# Nanobody substitutions against a head-to-tail connector protein

The target is the head-to-tail connector protein from Ruthgordonvirinae.

Target sequence: MNETKTKTRTVEQFEVRSRIMPDPLQVETIDQVKRFAEAAAEFGGVRVRRRVVTVTETEWEAFELDQP

Starting nanobody (both chains are numbered sequentially): QVQLQESGGGLVQAGGSLRLSCAASGGLRSMVNVAWFRQAPGKAREFAAGINYIYDTTDYEDSVKGRFTISRDNAKNTMYLQMNSLKPEDTAVYYCAAGRLGRLGPVSREESYDYWGKGTQVTVSS

Modelled complex:
Amino acid sequence: MNETKTKTRTVEQFEVRSRIMPDPLQVETIDQVKRFAEAAAEFGGVRVRRRVVTVTETEWEAFELDQP
Amino acid sequence: QVQLQESGGGLVQAGGSLRLSCAASGGLRSMVNVAWFRQAPGKAREFAAGINYIYDTTDYEDSVKGRFTISRDNAKNTMYLQMNSLKPEDTAVYYCAAGRLGRLGPVSREESYDYWGKGTQVTVSS
Repeated sequence: MNETKTKTRTVEQFEVRSRIMPDPLQVETIDQVKRFAEAAAEFGGVRVRRRVVTVTETEWEAFELDQP
Repeated sequence: QVQLQESGGGLVQAGGSLRLSCAASGGLRSMVNVAWFRQAPGKAREFAAGINYIYDTTDYEDSVKGRFTISRDNAKNTMYLQMNSLKPEDTAVYYCAAGRLGRLGPVSREESYDYWGKGTQVTVSS
């Protein structure tokens, strides 16, 4: 039996926002979210968004260039 | 209001080590940037070392990289600068600085800091 091996990993990403900033920051850990929240408390607090990013990689395979 | 006070400066021979401390009244945990700057006689004040607390990253001026280490202890409201392998060129007044979220920017820029200490003299003799 021949099967194509793939590798899948997931990472969390967070976006943190304070009303005093024009753009949100992207951070990677809940500890970073907490540090931002502490800094943002005097400025009206933090808004937080979270997503899970899934990366799937196939194994390397030969590829032949075609001509038009 | 936060007040910063440096200590630990003094006279040291070349090759020696010195540890600077910066005590922050009013708390350090809400600061997003902390740093040490230095001003040699007759020169403009320049960045030496800094921490971005959000990302937990550090940055160093090239001439001190590998010799100086910045750290912070939020429980003690204190930041530190460990200076090893000191050279006469390190002679300067050293200032600690801290910045709140409204000042978020590159750690190497003076504009990123709200609060400044009064400075401590470090003199490195040959």

All structures and binding effects here are model predictions, not experimental measurements.

## Step 1: Ser30Asp + Tyr55Trp

Can the Ser30Asp + Tyr55Trp variant out-bind the starting design?

Prediction: No, it falls far short.

The binder's Tyr55, in CDR2, hydrogen-bonds to the backbone of target Gln26 and rests against Val27, both in a strand. Tryptophan lacks its hydroxyl, while Asp30 in CDR1 may bring a negative charge near target Glu38. The variant cannot be placed reliably, so both explanations are inferences. The starting design remains the current lead.

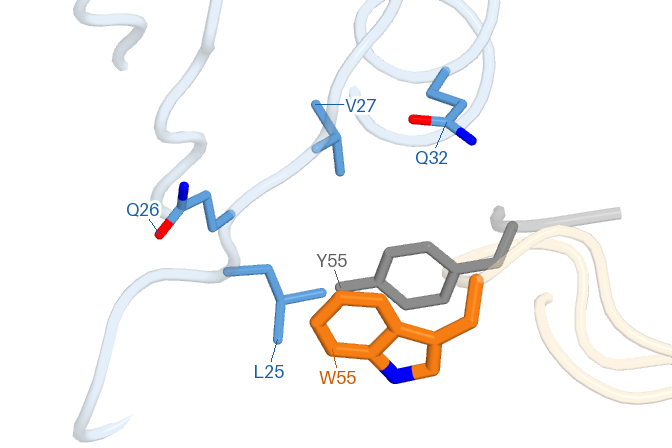
Tyr55Trp overlaid on the earlier pose near target Gln26 and Val27, with the old side chain gray, the new one orange and target residues blue. In every panel, a dashed line is a polar contact in that particular model; the text goes by what most predictions agree on, which may be fewer bonds.

## Step 2: Arg29Lys + Leu101Ser

Is Arg29Lys + Leu101Ser likely to strengthen binding?

Prediction: No, it probably weakens it greatly.

The binder's Leu101, in CDR3, nestles among target Ile20, Met21, Phe36, Ala39, Ala40 and Phe43, a hydrophobic patch formed by helix and loops. Small, polar serine would cover it poorly. Lys29 retains the charge of the arginine beside target Glu38, making serine the likelier problem, though no dependable pose emerges.

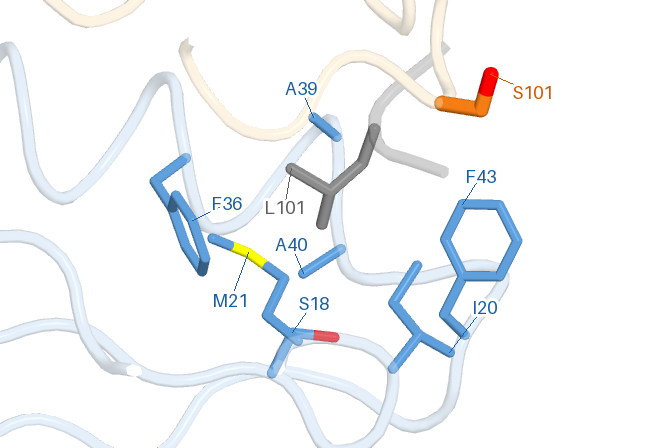
Leu101Ser overlaid on the earlier pose, near target Ile20, Met21, Phe36 and Phe43.

## Step 3: Arg29His + Arg100Asn

Is binding to the target worse or better with Arg29His + Arg100Asn?

Prediction: Neither; it is about the same.

The binder's His29 only grazes target Glu38 and Ala39. Asn100 gives up arginine's salt bridge to target Glu42 and leans on Phe43. Meanwhile, binder Tyr53 gains a hydrogen bond to target Glu38, and binder Asp56 settles against target Arg35. These gains may offset the losses. The current lead stays.

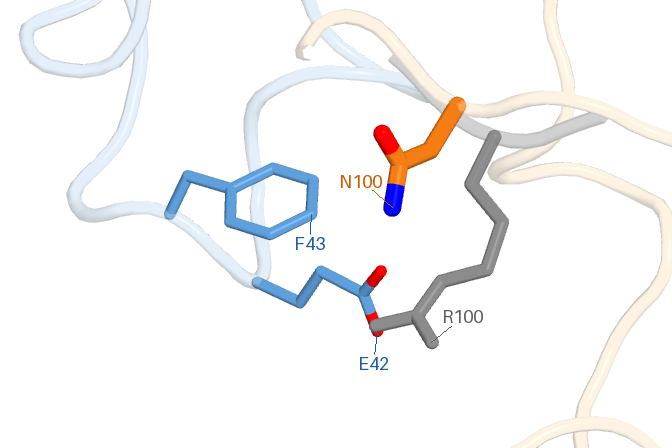
Arg100Asn beside target Glu42 and Phe43.

## Step 4: Ile54Leu + Leu101Val

Suppose someone swaps in Ile54Leu + Leu101Val. Is that an upgrade for binding?

Prediction: No, a large downgrade.

In the current lead, binder Ile54 lies against Arg35 and Phe36 of the target helix. Leucine moves the side chain's branch point, and Val101 has less reach than the leucine it replaces. Both remain hydrophobic, suggesting that shape matters, but the variant's placement is too uncertain to show which fits badly.

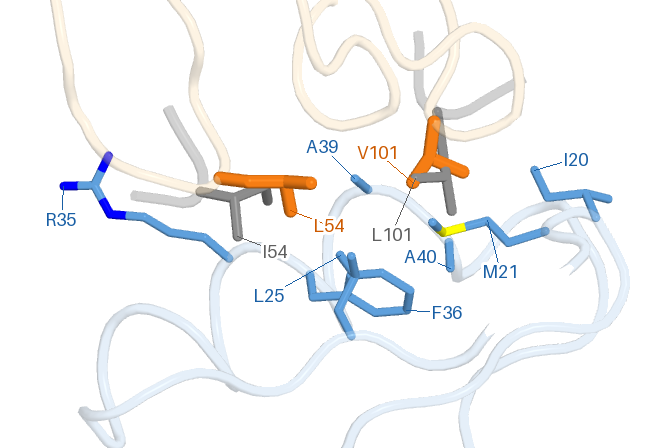
Leu101Val and Ile54Leu near target Ile20, Met21, Arg35 and Phe36.

## Step 5: Ile54Arg + Asp56Phe

If Ile54Arg + Asp56Phe is adopted, is it worth keeping for binding purposes?

Prediction: No, binding declines sharply.

The binder's Arg54 would put a positive charge beside target Arg35 and remove a hydrophobic partner for Phe36. Phe56 replaces an acidic CDR2 residue at the fringe of that same arginine. Charge repulsion is plausible, although there is no trustworthy pose to check.

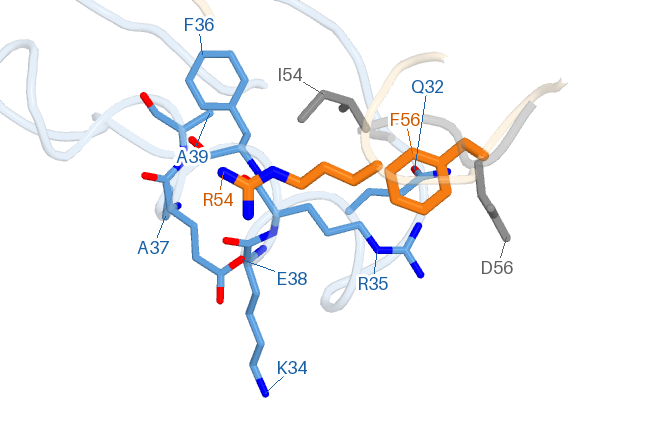
Ile54Arg and Asp56Phe overlaid on the earlier pose, near target Gln32, Arg35 and Phe36.

## Step 6: Tyr53Leu + Leu101Tyr

Sort Tyr53Leu + Leu101Tyr into one of three bins: stronger binder, weaker binder, or no change.

Prediction: Weaker binder, by a wide margin.

The binder's Tyr53 rests against target Arg35, and leucine removes its aromatic ring. At binder position 101, tyrosine brings a rigid ring and a hydroxyl to a nonpolar patch. Either could disturb the fit, and the model finds no convincing arrangement.

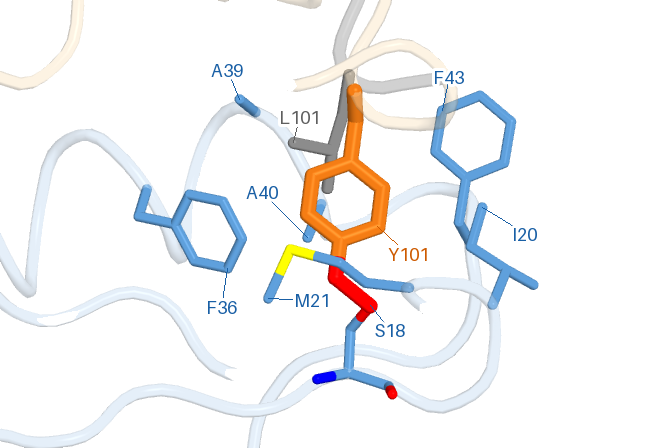
Leu101Tyr near target Ile20, Met21, Phe36 and Phe43.

## Step 7: Asp56Asn + Leu101Asp

Can the Asp56Asn + Leu101Asp variant out-bind the current lead?

Prediction: No, it trails far behind.

The binder's Asn56 removes a charge that only skims target Arg35. Asp101 looks more damaging, because burying a carboxylate among hydrophobic residues costs it favorable contact with water. With the binding position unresolved, this remains chemical reasoning.

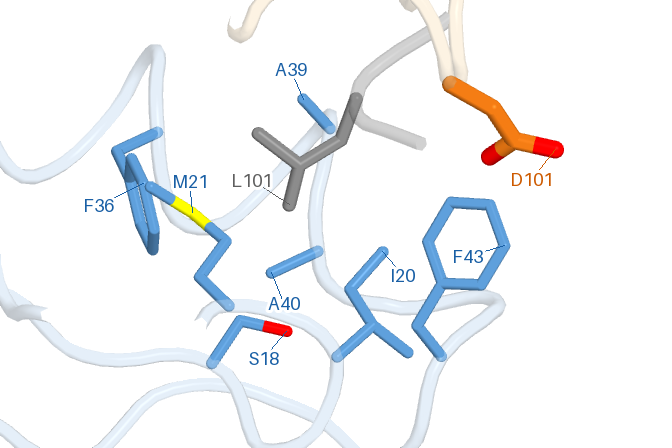
Leu101Asp overlaid on the earlier pose, near target Phe36, Ala39, Ala40 and Phe43.

## Step 8: Tyr53Arg + Leu101Ser

Is Tyr53Arg + Leu101Ser likely to strengthen binding?

Prediction: No, it probably makes it much weaker.

The binder's Arg53 could repel target Arg35, while Ser101 again removes leucine's hydrophobic bulk. No reliable complex emerges. Serine has now fared badly with different partners, which casts suspicion on it without isolating its effect.

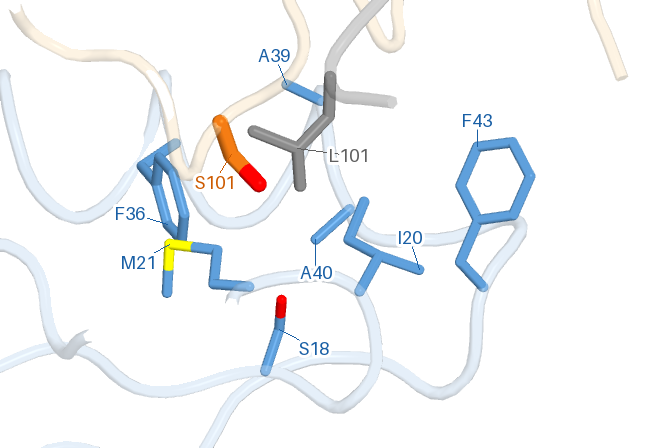
Leu101Ser near target Ile20, Met21, Phe36 and Phe43.

## Step 9: Ile54Val + Asp56Gly

Is binding to the target worse or better with Ile54Val + Asp56Gly?

Prediction: Worse.

The binder's Val54 keeps isoleucine's branching but offers one carbon less to target Arg35 and Phe36. Gly56 removes a side chain and may loosen CDR2. The pose is uncertain, though the decline is smaller than in the earlier variants that change position 54.

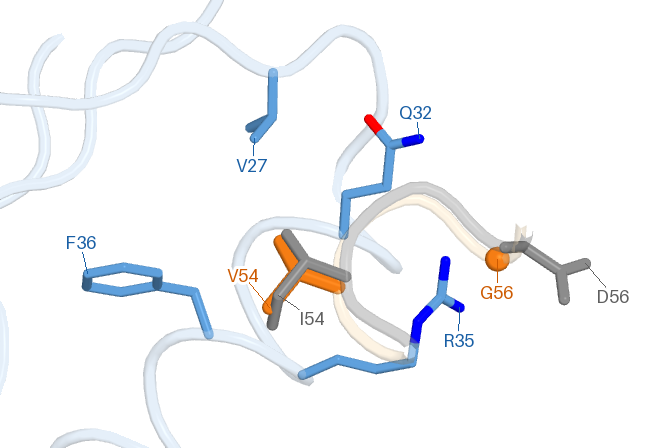
Ile54Val and Asp56Gly near target Val27, Gln32, Arg35 and Phe36.

## Step 10: Tyr53His + Arg100Lys

Suppose someone swaps in Tyr53His + Arg100Lys. Is that an upgrade for binding?

Prediction: Yes, an upgrade.

The binder's His53 keeps a ring against target Arg35, and the backbones of His53 and Ile54 now both hydrogen-bond to that arginine. The smaller ring may allow a closer approach. In CDR3, Lys100 preserves the salt bridge to target Glu42 and also lies along Glu42 and Phe43, as suits a hydrocarbon chain with a charged tip. Either substitution may drive the gain, and both carry forward into the new current lead.

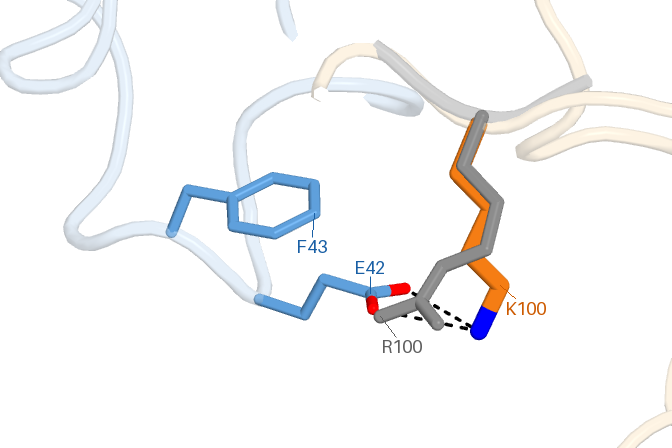
Arg100Lys beside target Glu42 and Phe43.

## Step 11: Ile54Val + Gly102Ile

If Ile54Val + Gly102Ile is adopted, is it worth keeping for binding purposes?

Prediction: No, binding declines.

The binder's Val54 retains the backbone hydrogen bond to target Arg35 and the contact with Phe36, but no longer packs against Arg35. Ile102 presses against target Ile20 and Phe43, which glycine only brushes. That added contact does not rescue the pair. As in step 9, valine may simply be too short. The current lead is unchanged.

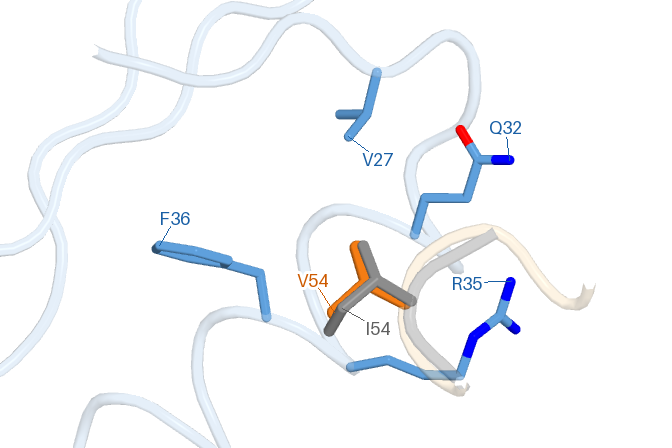
Ile54Val near target Val27, Gln32, Arg35 and Phe36.

## Step 12: Tyr55Ile + Leu101Met

Does Tyr55Ile + Leu101Met belong in the stronger, weaker or unchanged bin?

Prediction: A much weaker binder.

The binder's Ile55 loses tyrosine's hydrogen bond to the target Gln26 backbone and makes only glancing contact with Val27 and Gln32. Met101 covers most of the hydrophobic patch but misses target Met21. Binder Leu104 picks up Met21, and binder Asp56 gains a salt bridge to target Arg35, yet these do not compensate. Losing the grip on the strand may be the main cost, though methionine could contribute.

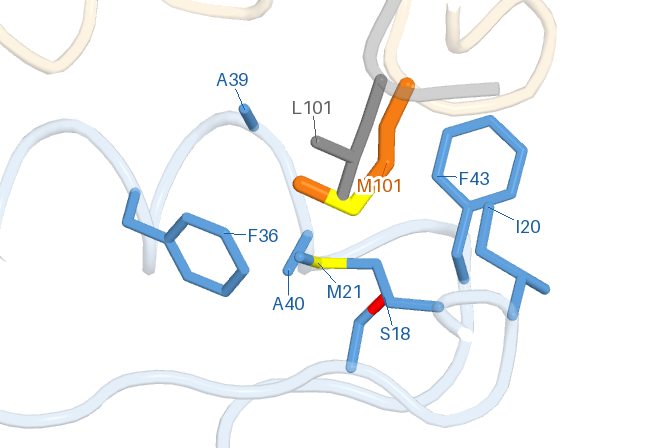
Leu101Met near target Ile20, Met21, Phe36 and Phe43.

## Step 13: Ile54Glu + Tyr55Thr

Can the Ile54Glu + Tyr55Thr variant out-bind the current lead?

Prediction: No, it falls far short.

The binder's Glu54 might seem a match for target Arg35, but it also puts charge beside Phe36. Thr55 has a hydroxyl, probably on too short a side chain to reach the target Gln26 backbone. The model gives no credible placement to test either idea.

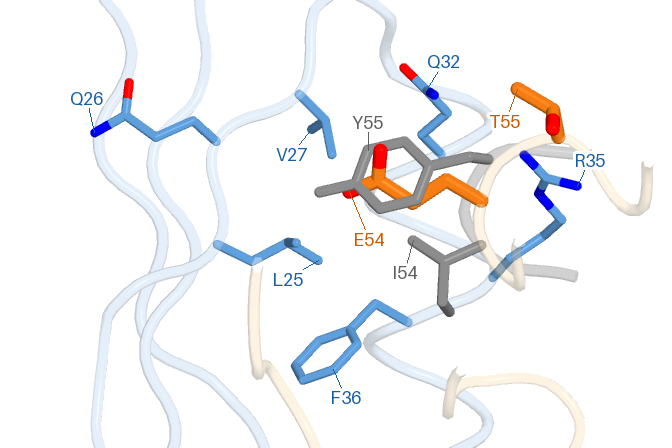
Ile54Glu and Tyr55Thr near target Gln26, Val27, Arg35 and Phe36.

## Step 14: Lys100Ser + Leu101Phe

Is Lys100Ser + Leu101Phe likely to strengthen binding?

Prediction: No, it probably weakens it severely.

The binder's Ser100 cannot form the salt bridge to target Glu42, and Phe101 may be too bulky for leucine's site. Step 3 loses that bridge with little net effect, so phenylalanine is the stronger suspect, although the variant has no dependable pose.

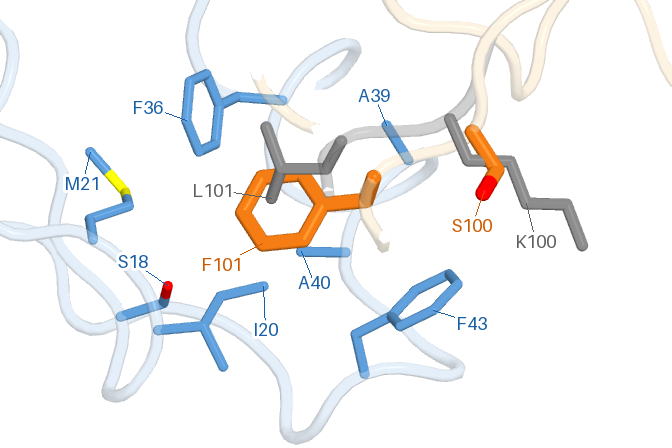
Leu101Phe and Lys100Ser near target Ile20, Phe36 and Phe43.

## Step 15: His53Ser + Ile54Trp

Is binding to the target worse or better with His53Ser + Ile54Trp?

Prediction: Much worse.

The binder's Ser53 removes the ring beside target Arg35, and Trp54 may crowd the helix at Phe36. Backbone hydrogen bonds need no particular side chain, but poorly fitting ones could hold the backbone out of reach. Where this variant sits is unclear.

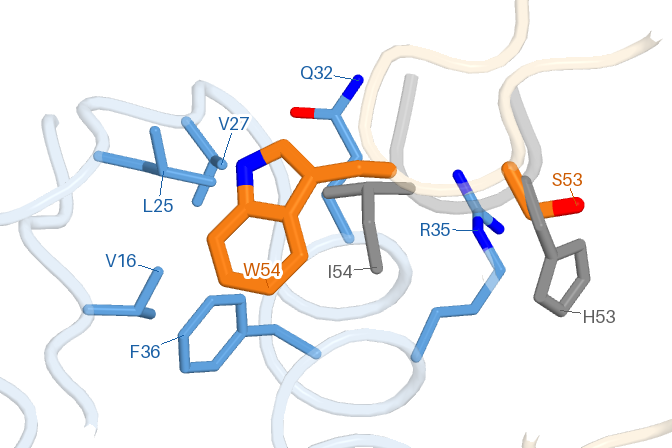
Ile54Trp and His53Ser overlaid on the earlier pose, near target Val27, Arg35 and Phe36.

## Step 16: Ser30Glu + Leu101Val

Suppose someone swaps in Ser30Glu + Leu101Val. Is that an upgrade for binding?

Prediction: No, a steep downgrade.

The binder's Ser30 lightly contacts target Glu38, Ala39 and Glu42, so glutamate there could face repulsion. Val101 may again underfill the hydrophobic patch. Both concerns echo earlier steps, and neither can be checked without a reliable pose.

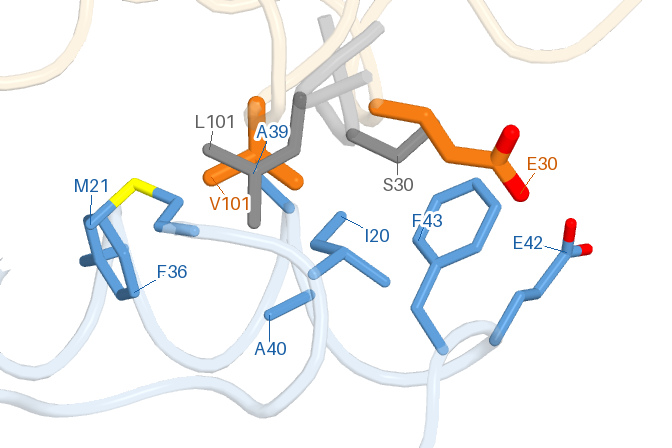
Leu101Val and Ser30Glu near target Phe36, Ala39, Glu42 and Phe43.

## Step 17: Gly102Ser + Leu104Tyr

If Gly102Ser + Leu104Tyr is adopted, is it worth keeping for binding purposes?

Prediction: Yes, binding improves.

The binder's Ser102 rests against target Phe43, where glycine makes only faint contact. Tyr104 keeps leucine's contact with target Leu25 and extends to Met21, its broad ring bridging strand and loop. Together they seem to enlarge the contact area around binder Leu101, though their separate contributions are unknown. Both join the current lead.

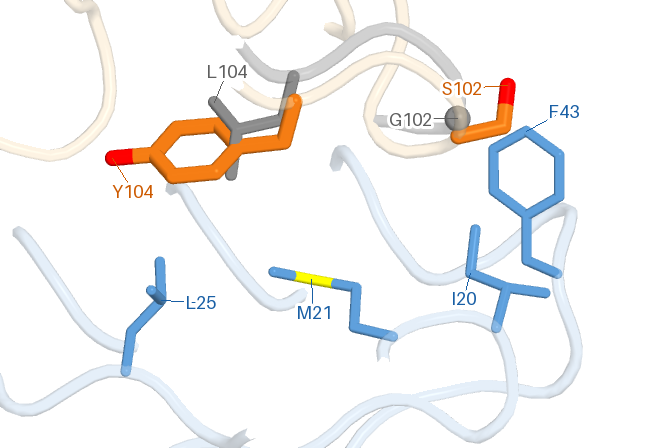
Leu104Tyr and Gly102Ser near target Ile20, Met21, Leu25 and Phe43.

## The resulting design

The best design carries Tyr53His + Arg100Lys + Gly102Ser + Leu104Tyr. It is predicted to bind far better than the starting nanobody, with moderate confidence in the modelled interface.

Final sequence: QVQLQESGGGLVQAGGSLRLSCAASGGLRSMVNVAWFRQAPGKAREFAAGINHIYDTTDYEDSVKGRFTISRDNAKNTMYLQMNSLKPEDTAVYYCAAGKLSRYGPVSREESYDYWGKGTQVTVSS

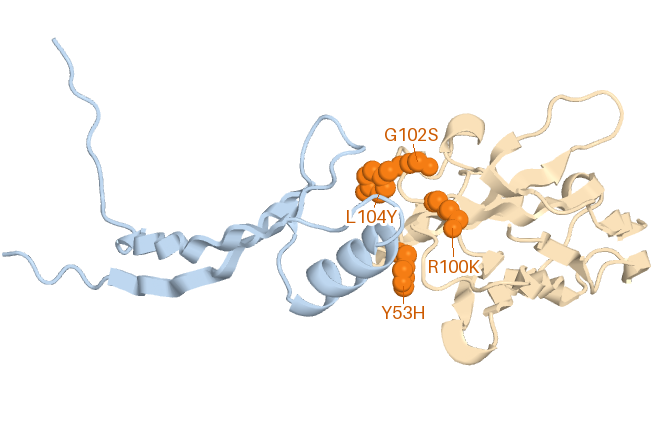
The final complex, with the target pale blue, the binder pale orange and side chains that differ from the start as orange spheres.

## What this target wants from a binder

The predictions favor leucine at binder position 101, covering the hydrophobic patch around target Ile20, Met21, Phe36 and Phe43. Every variant replacing it is predicted to bind far more weakly, whether the replacement is smaller, aromatic, flexible or charged, though each carries a second substitution.

In the binder's CDR2, they favor a compact ring such as His53 against target Arg35, Ile54 against Arg35 and Phe36, and Tyr55 with its hydrogen bond to the target strand. Shorter, bulkier, differently branched or charged residues at 54 all appear in poorer variants, as does every replacement tried for Tyr55.

The edges seem more adaptable. In the final model, binder Arg29 and Lys100 form salt bridges with target Glu38 and Glu42, respectively, although the neutral result in step 3 suggests these are not essential. The predictions also favor pairing a small serine at binder position 102 with an aromatic tyrosine at 104, spanning target Met21 and Leu25.

They argue against acidic residues at binder position 30, near the target's glutamates, and against arginine at binder position 53 or 54, near target Arg35. Overall, they favor preserving Ile54, Tyr55 and Leu101 while adding contacts around them.